Nanobody variants against a Pseudomonas NYN domain-containing protein

The target is an NYN domain-containing protein from Pseudomonas, possibly just one domain of it.

Target sequence: MRTAFFVDGYNLFYGLLAGTPYKWLNLKGLLAHVAHIENPQSSIISVDYFTSKLEEKETDVHIAISMYRTATKQAALEVHDRIEQLALASSDTDMTPALKAIREDFPDITIGVILPHRAELNCPSPGSLKEHSHWMRRVISAEELQSHQFPERVPTRKTPAIKPDYW

Starting nanobody, numbered sequentially along the chain: QVQLVESGGRLVQTGGSLRLSCAASGDTFSIVLSGWFRQAPGKEREFVAAIIRRIDSTYYADSVAGRFTISRDNAKNTVALQMNSLKPEDTAIYYCAALTRGRGRRGFDYWGQGTQVTVSS

This is the structural model for those sequences.
Amino acid sequence: MRTAFFVDGYNLFYGLLAGTPYKWLNLKGLLAHVAHIENPQSSIISVDYFTSKLEEKETDVHIAISMYRTATKQAALEVHDRIEQLALASSDTDMTPALKAIREDFPDITIGVILPHRAELNCPSPGSLKEHSHWMRRVISAEELQSHQFPERVPTRKTPAIKPDYW
Amino acid sequence: QVQLVESGGRLVQTGGSLRLSCAASGDTFSIVLSGWFRQAPGKEREFVAAIIRRIDSTYYADSVAGRFTISRDNAKNTVALQMNSLKPEDTAIYYCAALTRGRGRRGFDYWGQGTQVTVSS
């Protein structure tokens, strides 16, 4: 399934990464891994990353509009070029109206939700996001985070003194 | 259970303008996407423009971008295509199309009968 990812950056950072040694994350690699486990037919077409650092109130509106526009645009494409799956990386229940609208208007599109929750924290799964998705990943393990870190040793000089050590 | 009726197709000169209209009737609240397609003789039907009902977002084929404008009139259940800077290659039968809720698998599921647009040199 040709997949577009929509990532709530603020929600992901504070749900998975803050206070951990795993901030050097290969996000695309992690998302591909999770989507393949939950839906083995998944292939990554795009990853749209939405940061809340600039406009926290407007981030969920931007994600919602982007997801709905993407879903609707597929009707104008040739069948083999269409996005078939939308995957949301967020636990924010303010996204529920967008998932509901896509399910009602485009029932042939598969909706996945990836909750940015660590396995050792017993975080509840939002029922409304689960109700309006076809699959949900409830937790991301420390092993999954560790195995999707970017390498620290690159041919070009990376400035470790600039990277926040407290991350 | 949606009927679409196009109007406004005619002969115009190169560089001219033309406005097409599509009146929708029946279960019009089920429409989630309205669009225009065209078919020239001997060619396959091709996408021209579309408008999303819920958020009024518009899409255009590259061949018409900047020259054509799609719009909606909510009060009259009509969709219009304003065509400017017309070229002979815009000569085609123009079809209004609608995608209704729950029918997105196969693309647009309701079609009008078409209106002929002819652009002369």
């Amino acid at each position: 399934m040709r997949t577009a990812f929509f990532v709530d950056g603020y929600n992901l950072f504070y749900g998975l990464l803050a206070g951990t040694p795993y901030k050097w994350l290969n996000l695309k690699g992690l998302l591909a891994h999770v989507a393949h486990i939950e839906n083995p037919q998944s292939s990554i077409i795009s990853v749209d990353y939405f940061t809340s650092k600039l406009e926290e109130k407007e981030t969920d509106v931007h994600i919602a509009i982007s997801m709905y526009r993407t879903a609707t645009k597929q009707a104008a494409l040739e069948v083999h070029d269409r996005i078939e799956q939308l995957a949301l990386a967020s636990s924010d229940t303010d996204m529920t109206p967008a998932l509901k609208a896509i399910r009602e208007d485009f029932p042939d599109i598969t909706i996945g939700v990836i909750l940015p929750h660590r396995a050792e924290l017993n975080c509840p799964s939002p029922g409304s996001l689960k109700e309006h998705s076809h699959w949900m990943r409830r937790v991301i393990s420390a092993e999954e985070l560790q195995s999707h870190q970017f390498p620290e040793r690159v041919p070009t000089r990376k400035t470790p003194a600039i990277k926040p050590d407290y991350w | 259970q949606v009927q679409l009726v196009e109007s406004g197709g005619r002969l115009v000169q190169t560089g001219g303008s033309l406005r097409l209209s599509c009146a929708a009737s029946g279960d019009t609240f089920s429409i989630v996407l309205s669009g225009w397609f065209r078919q020239a003789p001997g060619k396959e039907r091709e996408f021209v423009a579309a408008i999303i009902r819920r958020i009024d977002s518009t899409y255009y084929a590259d061949s018409v971008a900047g020259r054509f404008t799609i719009s909606r009139d909510n009060a009259k259940n009509t969709v219009a295509l304003q065509m400017n800077s017309l070229k002979p290659e815009d000569t085609a039968i123009y079809y209004c199309a609608a995608l209704t809720r729950g029918r997105g698998r196969r693309g647009f599921d309701y079609w009008g009968q078409g209106t002929q647009v002819t652009v002369s040199s």

All structures and binding effects here are model predictions, and experiments might show something different.

What does F29D/L33A/G102D, in the nanobody's CDR1 and CDR3 loops, do to the starting design?

Prediction: The modelled interface deteriorates. Originally, L33 rests against target T72, G102 grazes target E104, D105 and P107, and F29 has no stable contact. The variant cannot be placed reliably, so its contacts are unknown. Charge repulsion at D102 may contribute, but no replacement is tested alone.

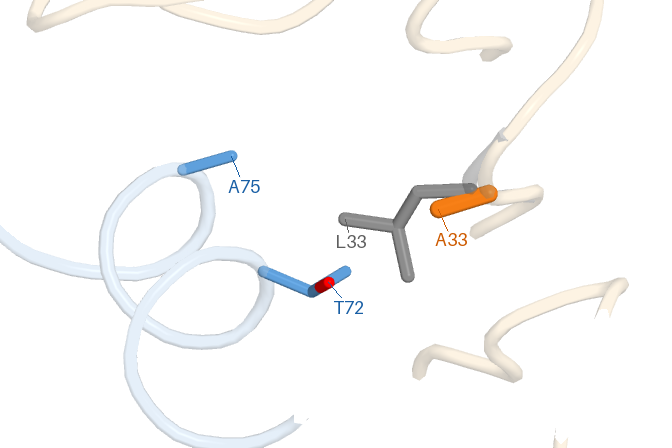
L33A overlaid on the earlier pose near target T72 and A75, with the old side chain gray, the new one orange and target residues blue. Dashes in these pictures mark polar contacts in a single prediction; the text follows the consensus of the predictions, so the two can differ.

How does the starting design respond to R54G/L99V/R106F, in CDR2 and CDR3?

Prediction: This variant is predicted to diminish binding. R54 lies against target Y68, hydrogen-bonds to it and forms salt bridges with target E104 and D105. L99 only brushes target A75 and F106, as R106 does target R82. Glycine cannot supply arginine's interactions, but with three replacements and no dependable pose, the cause stays open.

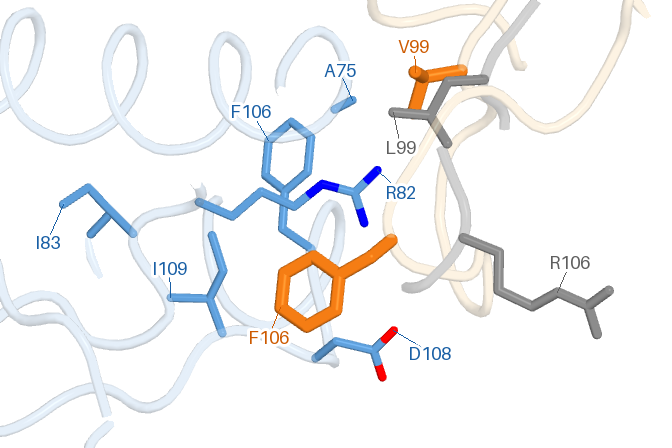
R106F and L99V with target A75, R82, F106 and D108.

What follows from Y59P/G107L, also in CDR2 and CDR3?

Prediction: The pair comes out behind in the prediction. Y59 originally leans on target K73, while G107 skims target A75 and R82. The variant's placement is uncertain. Proline removes the aromatic ring and constrains the backbone, and leucine adds bulk, so either could disturb the fit.

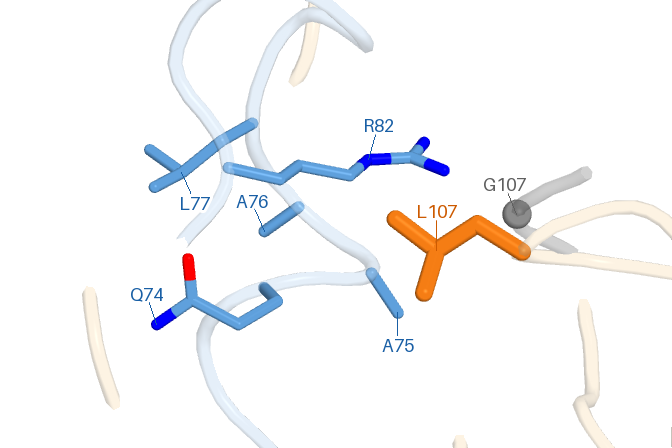
G107L overlaid on the earlier pose near target A75, A76 and R82.

What happens with R54L/S57Y/F108L, two replacements in CDR2 and one in CDR3?

Prediction: Predicted binding is essentially unchanged, and the starting design remains the current lead. L54 gives up arginine's contacts with target Y68, E104 and D105, and V32 loses target D105. Y57 trades a hydrogen bond to target R69 for packing against target R69 and K73, while L108 still meets target A75. Framework F37 gains target A76, and Y59 hydrogen-bonds to the backbone of target K73. The gains may offset the losses.

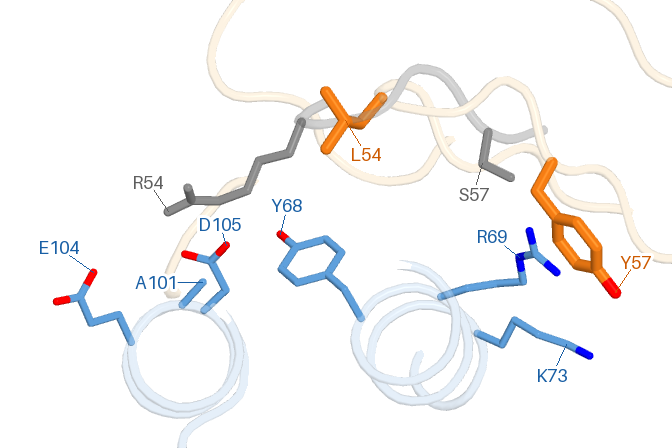
R54L and S57Y with target Y68, R69, K73, E104 and D105.

Does V32I/G102P, in CDR1 and CDR3, alter binding?

Prediction: The modelled interface holds about level, and the pair is not kept. The slightly larger I32 sits against target D105 and F106, just as valine does. P102 grazes only target P107, where glycine also brushes target E104 and D105. Neither adds a substantial contact.

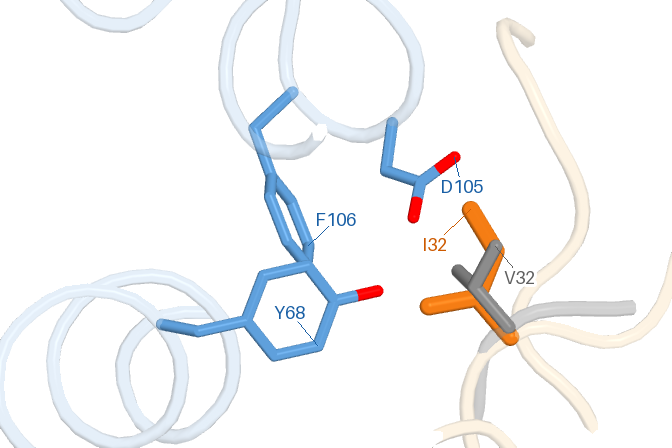
V32I with target Y68, D105 and F106.

How does L33A/S57R/R106N, one replacement in each CDR, fare?

Prediction: Predicted affinity decreases. In the current lead, L33 contacts target T72, S57 hydrogen-bonds to target R69, and R106 lightly touches target R82. No reliable pose emerges for the variant. An arginine at 57 might be repelled by target R69, though its effect cannot be separated from the others.

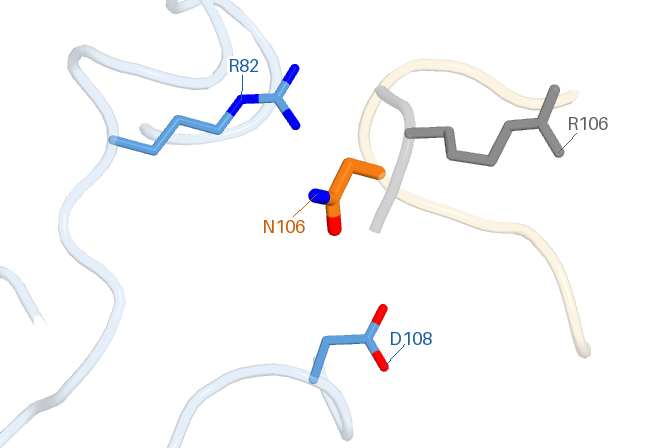
R106N overlaid on the earlier pose near target R82 and D108.

What does the CDR3 replacement R106D do alone?

Prediction: It is predicted to diminish binding. R106 has only a glancing contact with target R82, and an aspartate might seem a better partner for that positive charge. Yet the variant has no trustworthy placement, and the contacts do not explain why.

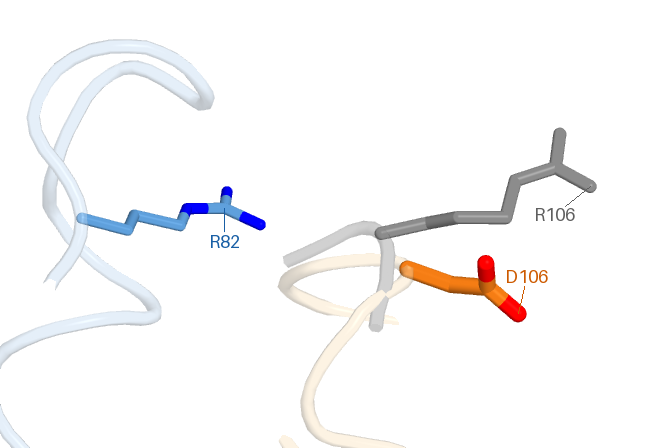
R106D with target R82.

What about G102N, also alone in CDR3?

Prediction: Predicted binding is reduced. G102 sits at the fringe of target E104, D105 and P107, and the asparagine variant cannot be positioned with confidence. Since proline is tolerated here alongside V32I, loop shape may matter more than a simple lack of room.

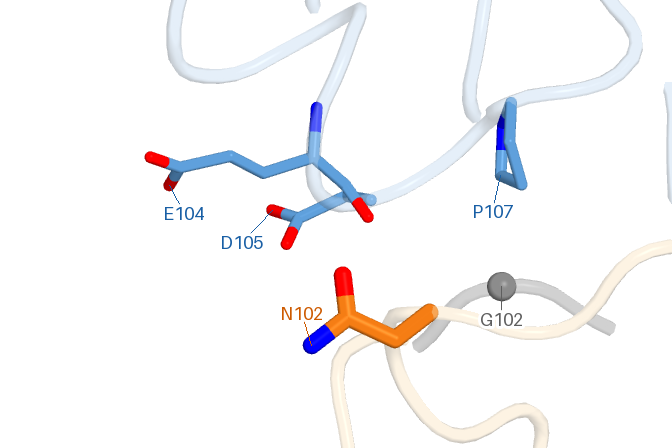
G102N with target E104, D105 and P107.

What comes of combining CDR1 and CDR3 replacements as F29D/V32I/G102P?

Prediction: The variant comes out ahead in the prediction and becomes the current lead. I32 retains valine's contacts with target D105 and F106, while P102 loses glycine's faint ones. R103 now lies against target F106, and R54 loses its hydrogen bond to target Y68. Because V32I/G102P is neutral, F29D appears to make the difference in this combination. Position 29 has no stable target contact before or after, so the effect is presumably indirect.

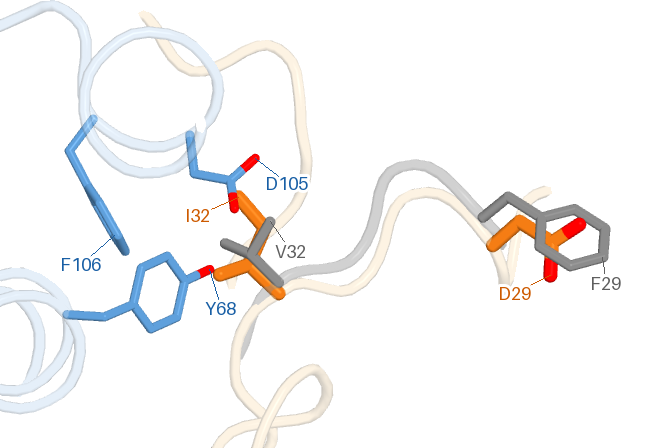
V32I and F29D with target Y68, D105 and F106.

How does the current lead respond to T58Y/R103G, in CDR2 and CDR3?

Prediction: Predicted affinity increases greatly, and both replacements are carried forward. Position 58 keeps its backbone hydrogen bond to target R69. G103 exchanges arginine's packing against target F106 for a backbone-to-backbone hydrogen bond with target D105. Meanwhile L99 settles against target F106, and P102 against target P107. Small, flexible glycine may let CDR3 approach more closely, although a contribution from Y58 cannot be excluded.

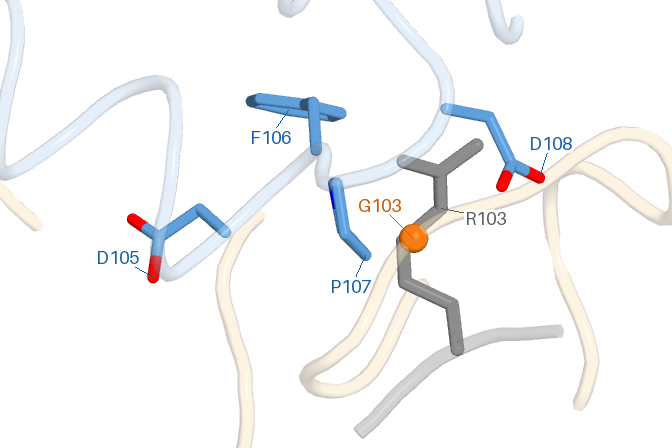
R103G with target D105, F106, P107 and D108.

What is the effect of F108S in CDR3?

Prediction: The modelled interface deteriorates sharply. F108 covers target A75, a small nonpolar residue on a helix, and the serine variant has no dependable pose. Leucine preserves that contact in an earlier combination, which suggests a need for hydrophobic bulk that small, polar serine cannot meet.

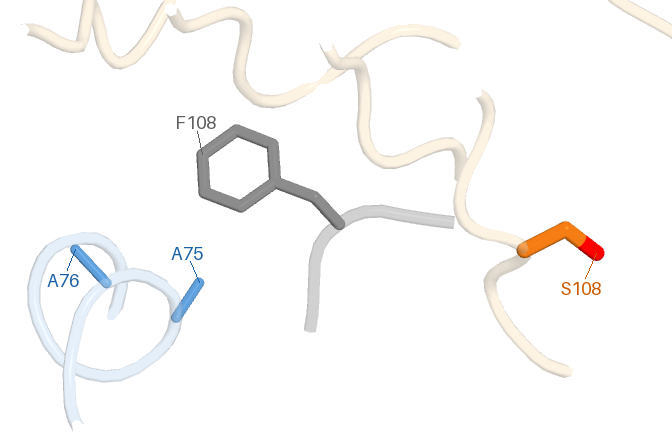
F108S overlaid on the earlier pose near target A75 and A76.

Where does L33F/Y59D, in CDR1 and CDR2, leave the design?

Prediction: It comes out far behind in the prediction. F33 keeps target T72 and adds target A75. Y59 lies along target R69 and K73 and hydrogen-bonds to the backbone of target T72. D59 instead forms salt bridges with both basic residues, retaining only the packing against K73. F37 also gains target A76, and I55 target R69. These added contacts do not account for the outcome. Losing the tyrosine ring or crowding position 33 may outweigh them.

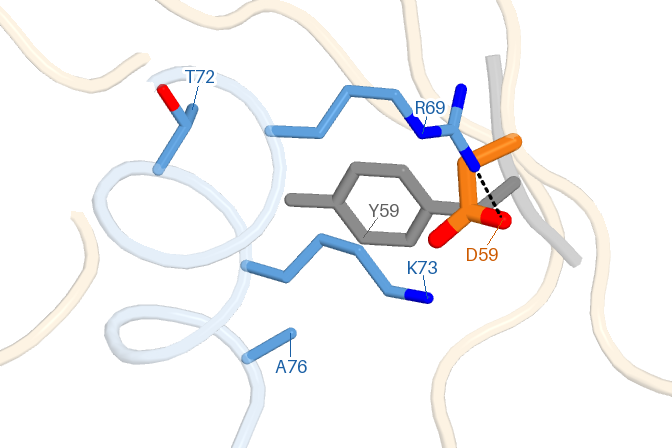
Y59D with target R69, T72, K73 and A76.

What does L33S do by itself in CDR1?

Prediction: It is predicted to boost binding and joins the current lead. Serine only skims target T72, where leucine presses against it. Y59 loses its hydrogen bond to that residue's backbone but gains target A76, while I55 gains target R69 and L99 target A75. A smaller side chain may let the surrounding loops settle onto the helix. This also cautions against blaming L33A for the earlier setbacks.

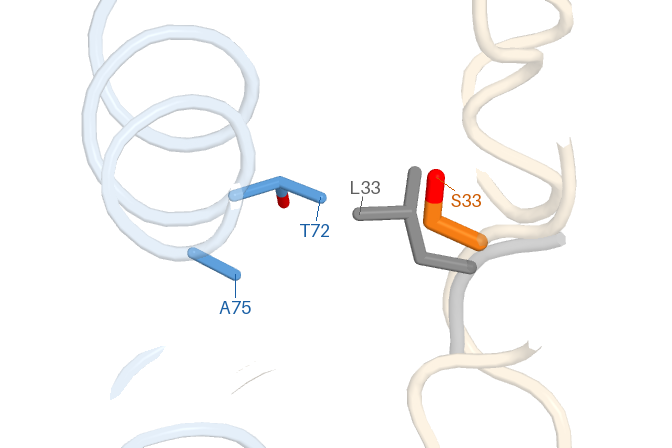
L33S with target T72 and A75.

Does G104D in CDR3 make a difference?

Prediction: Predicted binding is about the same, so glycine stays. Both residues make only marginal contact with target R82 and D108. The added negative charge forms no salt bridge, consistent with a position at the rim of the interface.

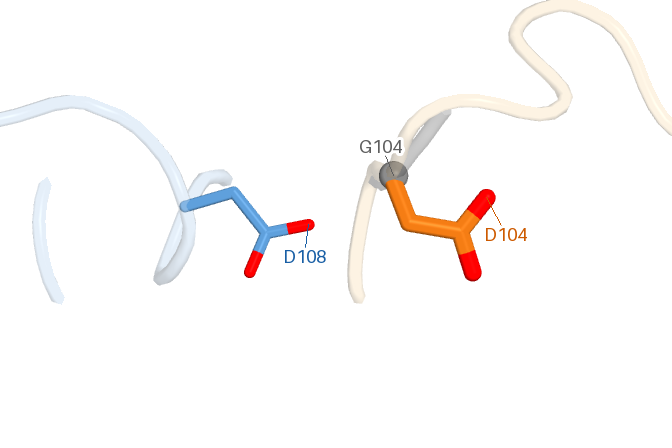
G104D with target D108.

How does Y59Q/G107K, in CDR2 and CDR3, compare with the current lead?

Prediction: Predicted affinity decreases. Q59 still lies against target K73 and adds a hydrogen bond to its backbone, but lacks tyrosine's contact with target A76. K107, like glycine, just brushes target A75 and R82, and R106 gains a backbone hydrogen bond to target R82. The missing ring may be responsible, as may lysine's positive charge near that arginine.

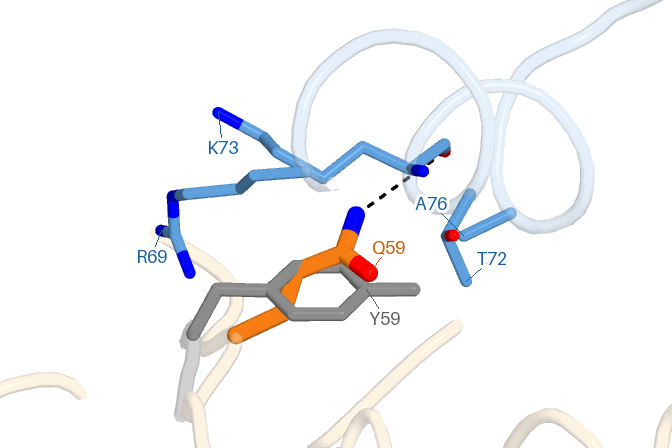
Y59Q with target R69, T72, K73 and A76.

What results from I32R/I52V/S57L, in CDR1 and CDR2?

Prediction: Predicted binding is greatly reduced. I32 normally fits against target D105 and F106, I52 spans target Y68, R69 and T72, and S57 hydrogen-bonds to target R69. The variant cannot be placed reliably. It puts a charge into one packing site, shortens the side chain in another and removes a hydrogen-bonding hydroxyl, and any of these could contribute.

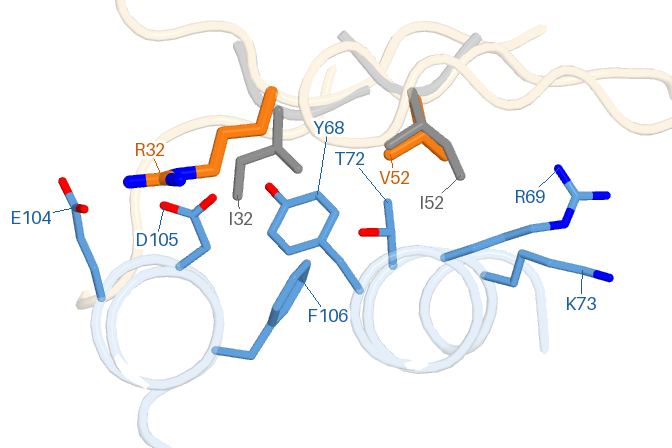
I32R and I52V overlaid on the earlier pose near target Y68, R69, T72, D105 and F106.

What changes with S57D/Y58E/R105S, in CDR2 and CDR3?

Prediction: The variant runs roughly even in the prediction and is not adopted. D57 turns serine's hydrogen bond with target R69 into a salt bridge. Positions 58 and 105 keep their backbone hydrogen bonds to target R69 and R82, respectively. Bonding through the backbone may explain why both accept such different side chains.

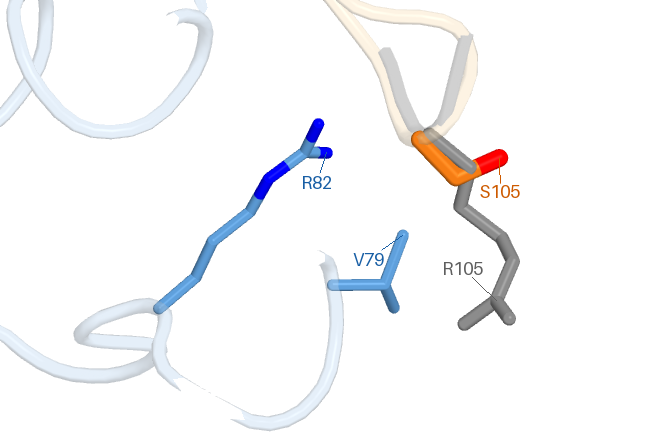
R105S with target V79 and R82.

How does L99E in CDR3 affect the interface?

Prediction: The modelled interface deteriorates severely. L99 nestles against target A75 and F106, both nonpolar, and the glutamate variant yields no convincing pose. Burying a charge there would mean stripping away its water without offering a partner, a likely reason for the loss.

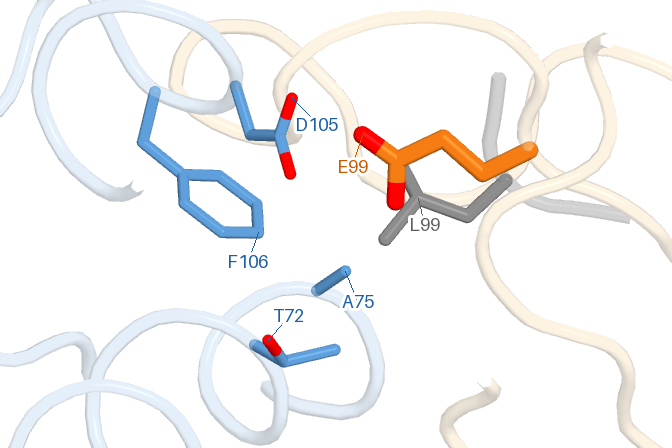
L99E overlaid on the earlier pose near target T72, A75, D105 and F106.

The best design overall carries F29D/V32I/L33S/T58Y/G102P/R103G. Its predicted binding is greatly improved over the start, and its interface is modelled with confidence.

Final sequence: QVQLVESGGRLVQTGGSLRLSCAASGDTDSIISSGWFRQAPGKEREFVAAIIRRIDSYYYADSVAGRFTISRDNAKNTVALQMNSLKPEDTAIYYCAALTRPGGRRGFDYWGQGTQVTVSS

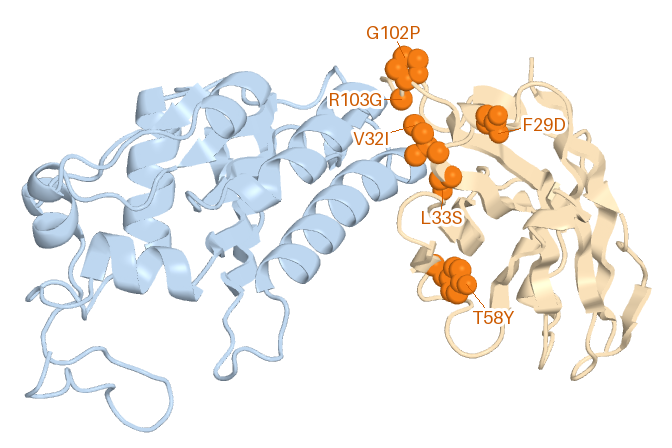
The whole final complex, with the target pale blue, the nanobody pale orange and side chains that differ from the start as orange spheres.

The predictions favor a binder that lays hydrophobic side chains along the target's helical surface from I65 to A76. In CDR2, I52 and I55 together cover target I65, Y68, R69 and T72, and aromatic Y59 covers target K73 and A76. Framework F47 also meets target A76. In CDR3, L99 joins target A75 and F106, while F108 covers target A75 and A76. Single replacements give these two positions the clearest case for nonpolar bulk. In CDR1, the preference is for isoleucine or valine at 32, against target D105 and F106, and a small serine at 33.

Around this core, the predictions favor serine or aspartate at 57 facing target R69. R54 pairs with target E104 and D105, and R101 with target D105, although R54 can be exchanged in one combination without a net predicted loss. Positions 58, 103 and 105 bond through the backbone, with glycine at 103 favored together with Y58.

The predictions argue against a negative charge at 99, a small polar residue at 108, asparagine at 102 and aspartate at 106. Every variant that removes Y59 also falls behind, though always with another replacement present. Extra salt bridges alone are a poor guide on this target, where the favored designs keep their hydrophobic packing and extend it.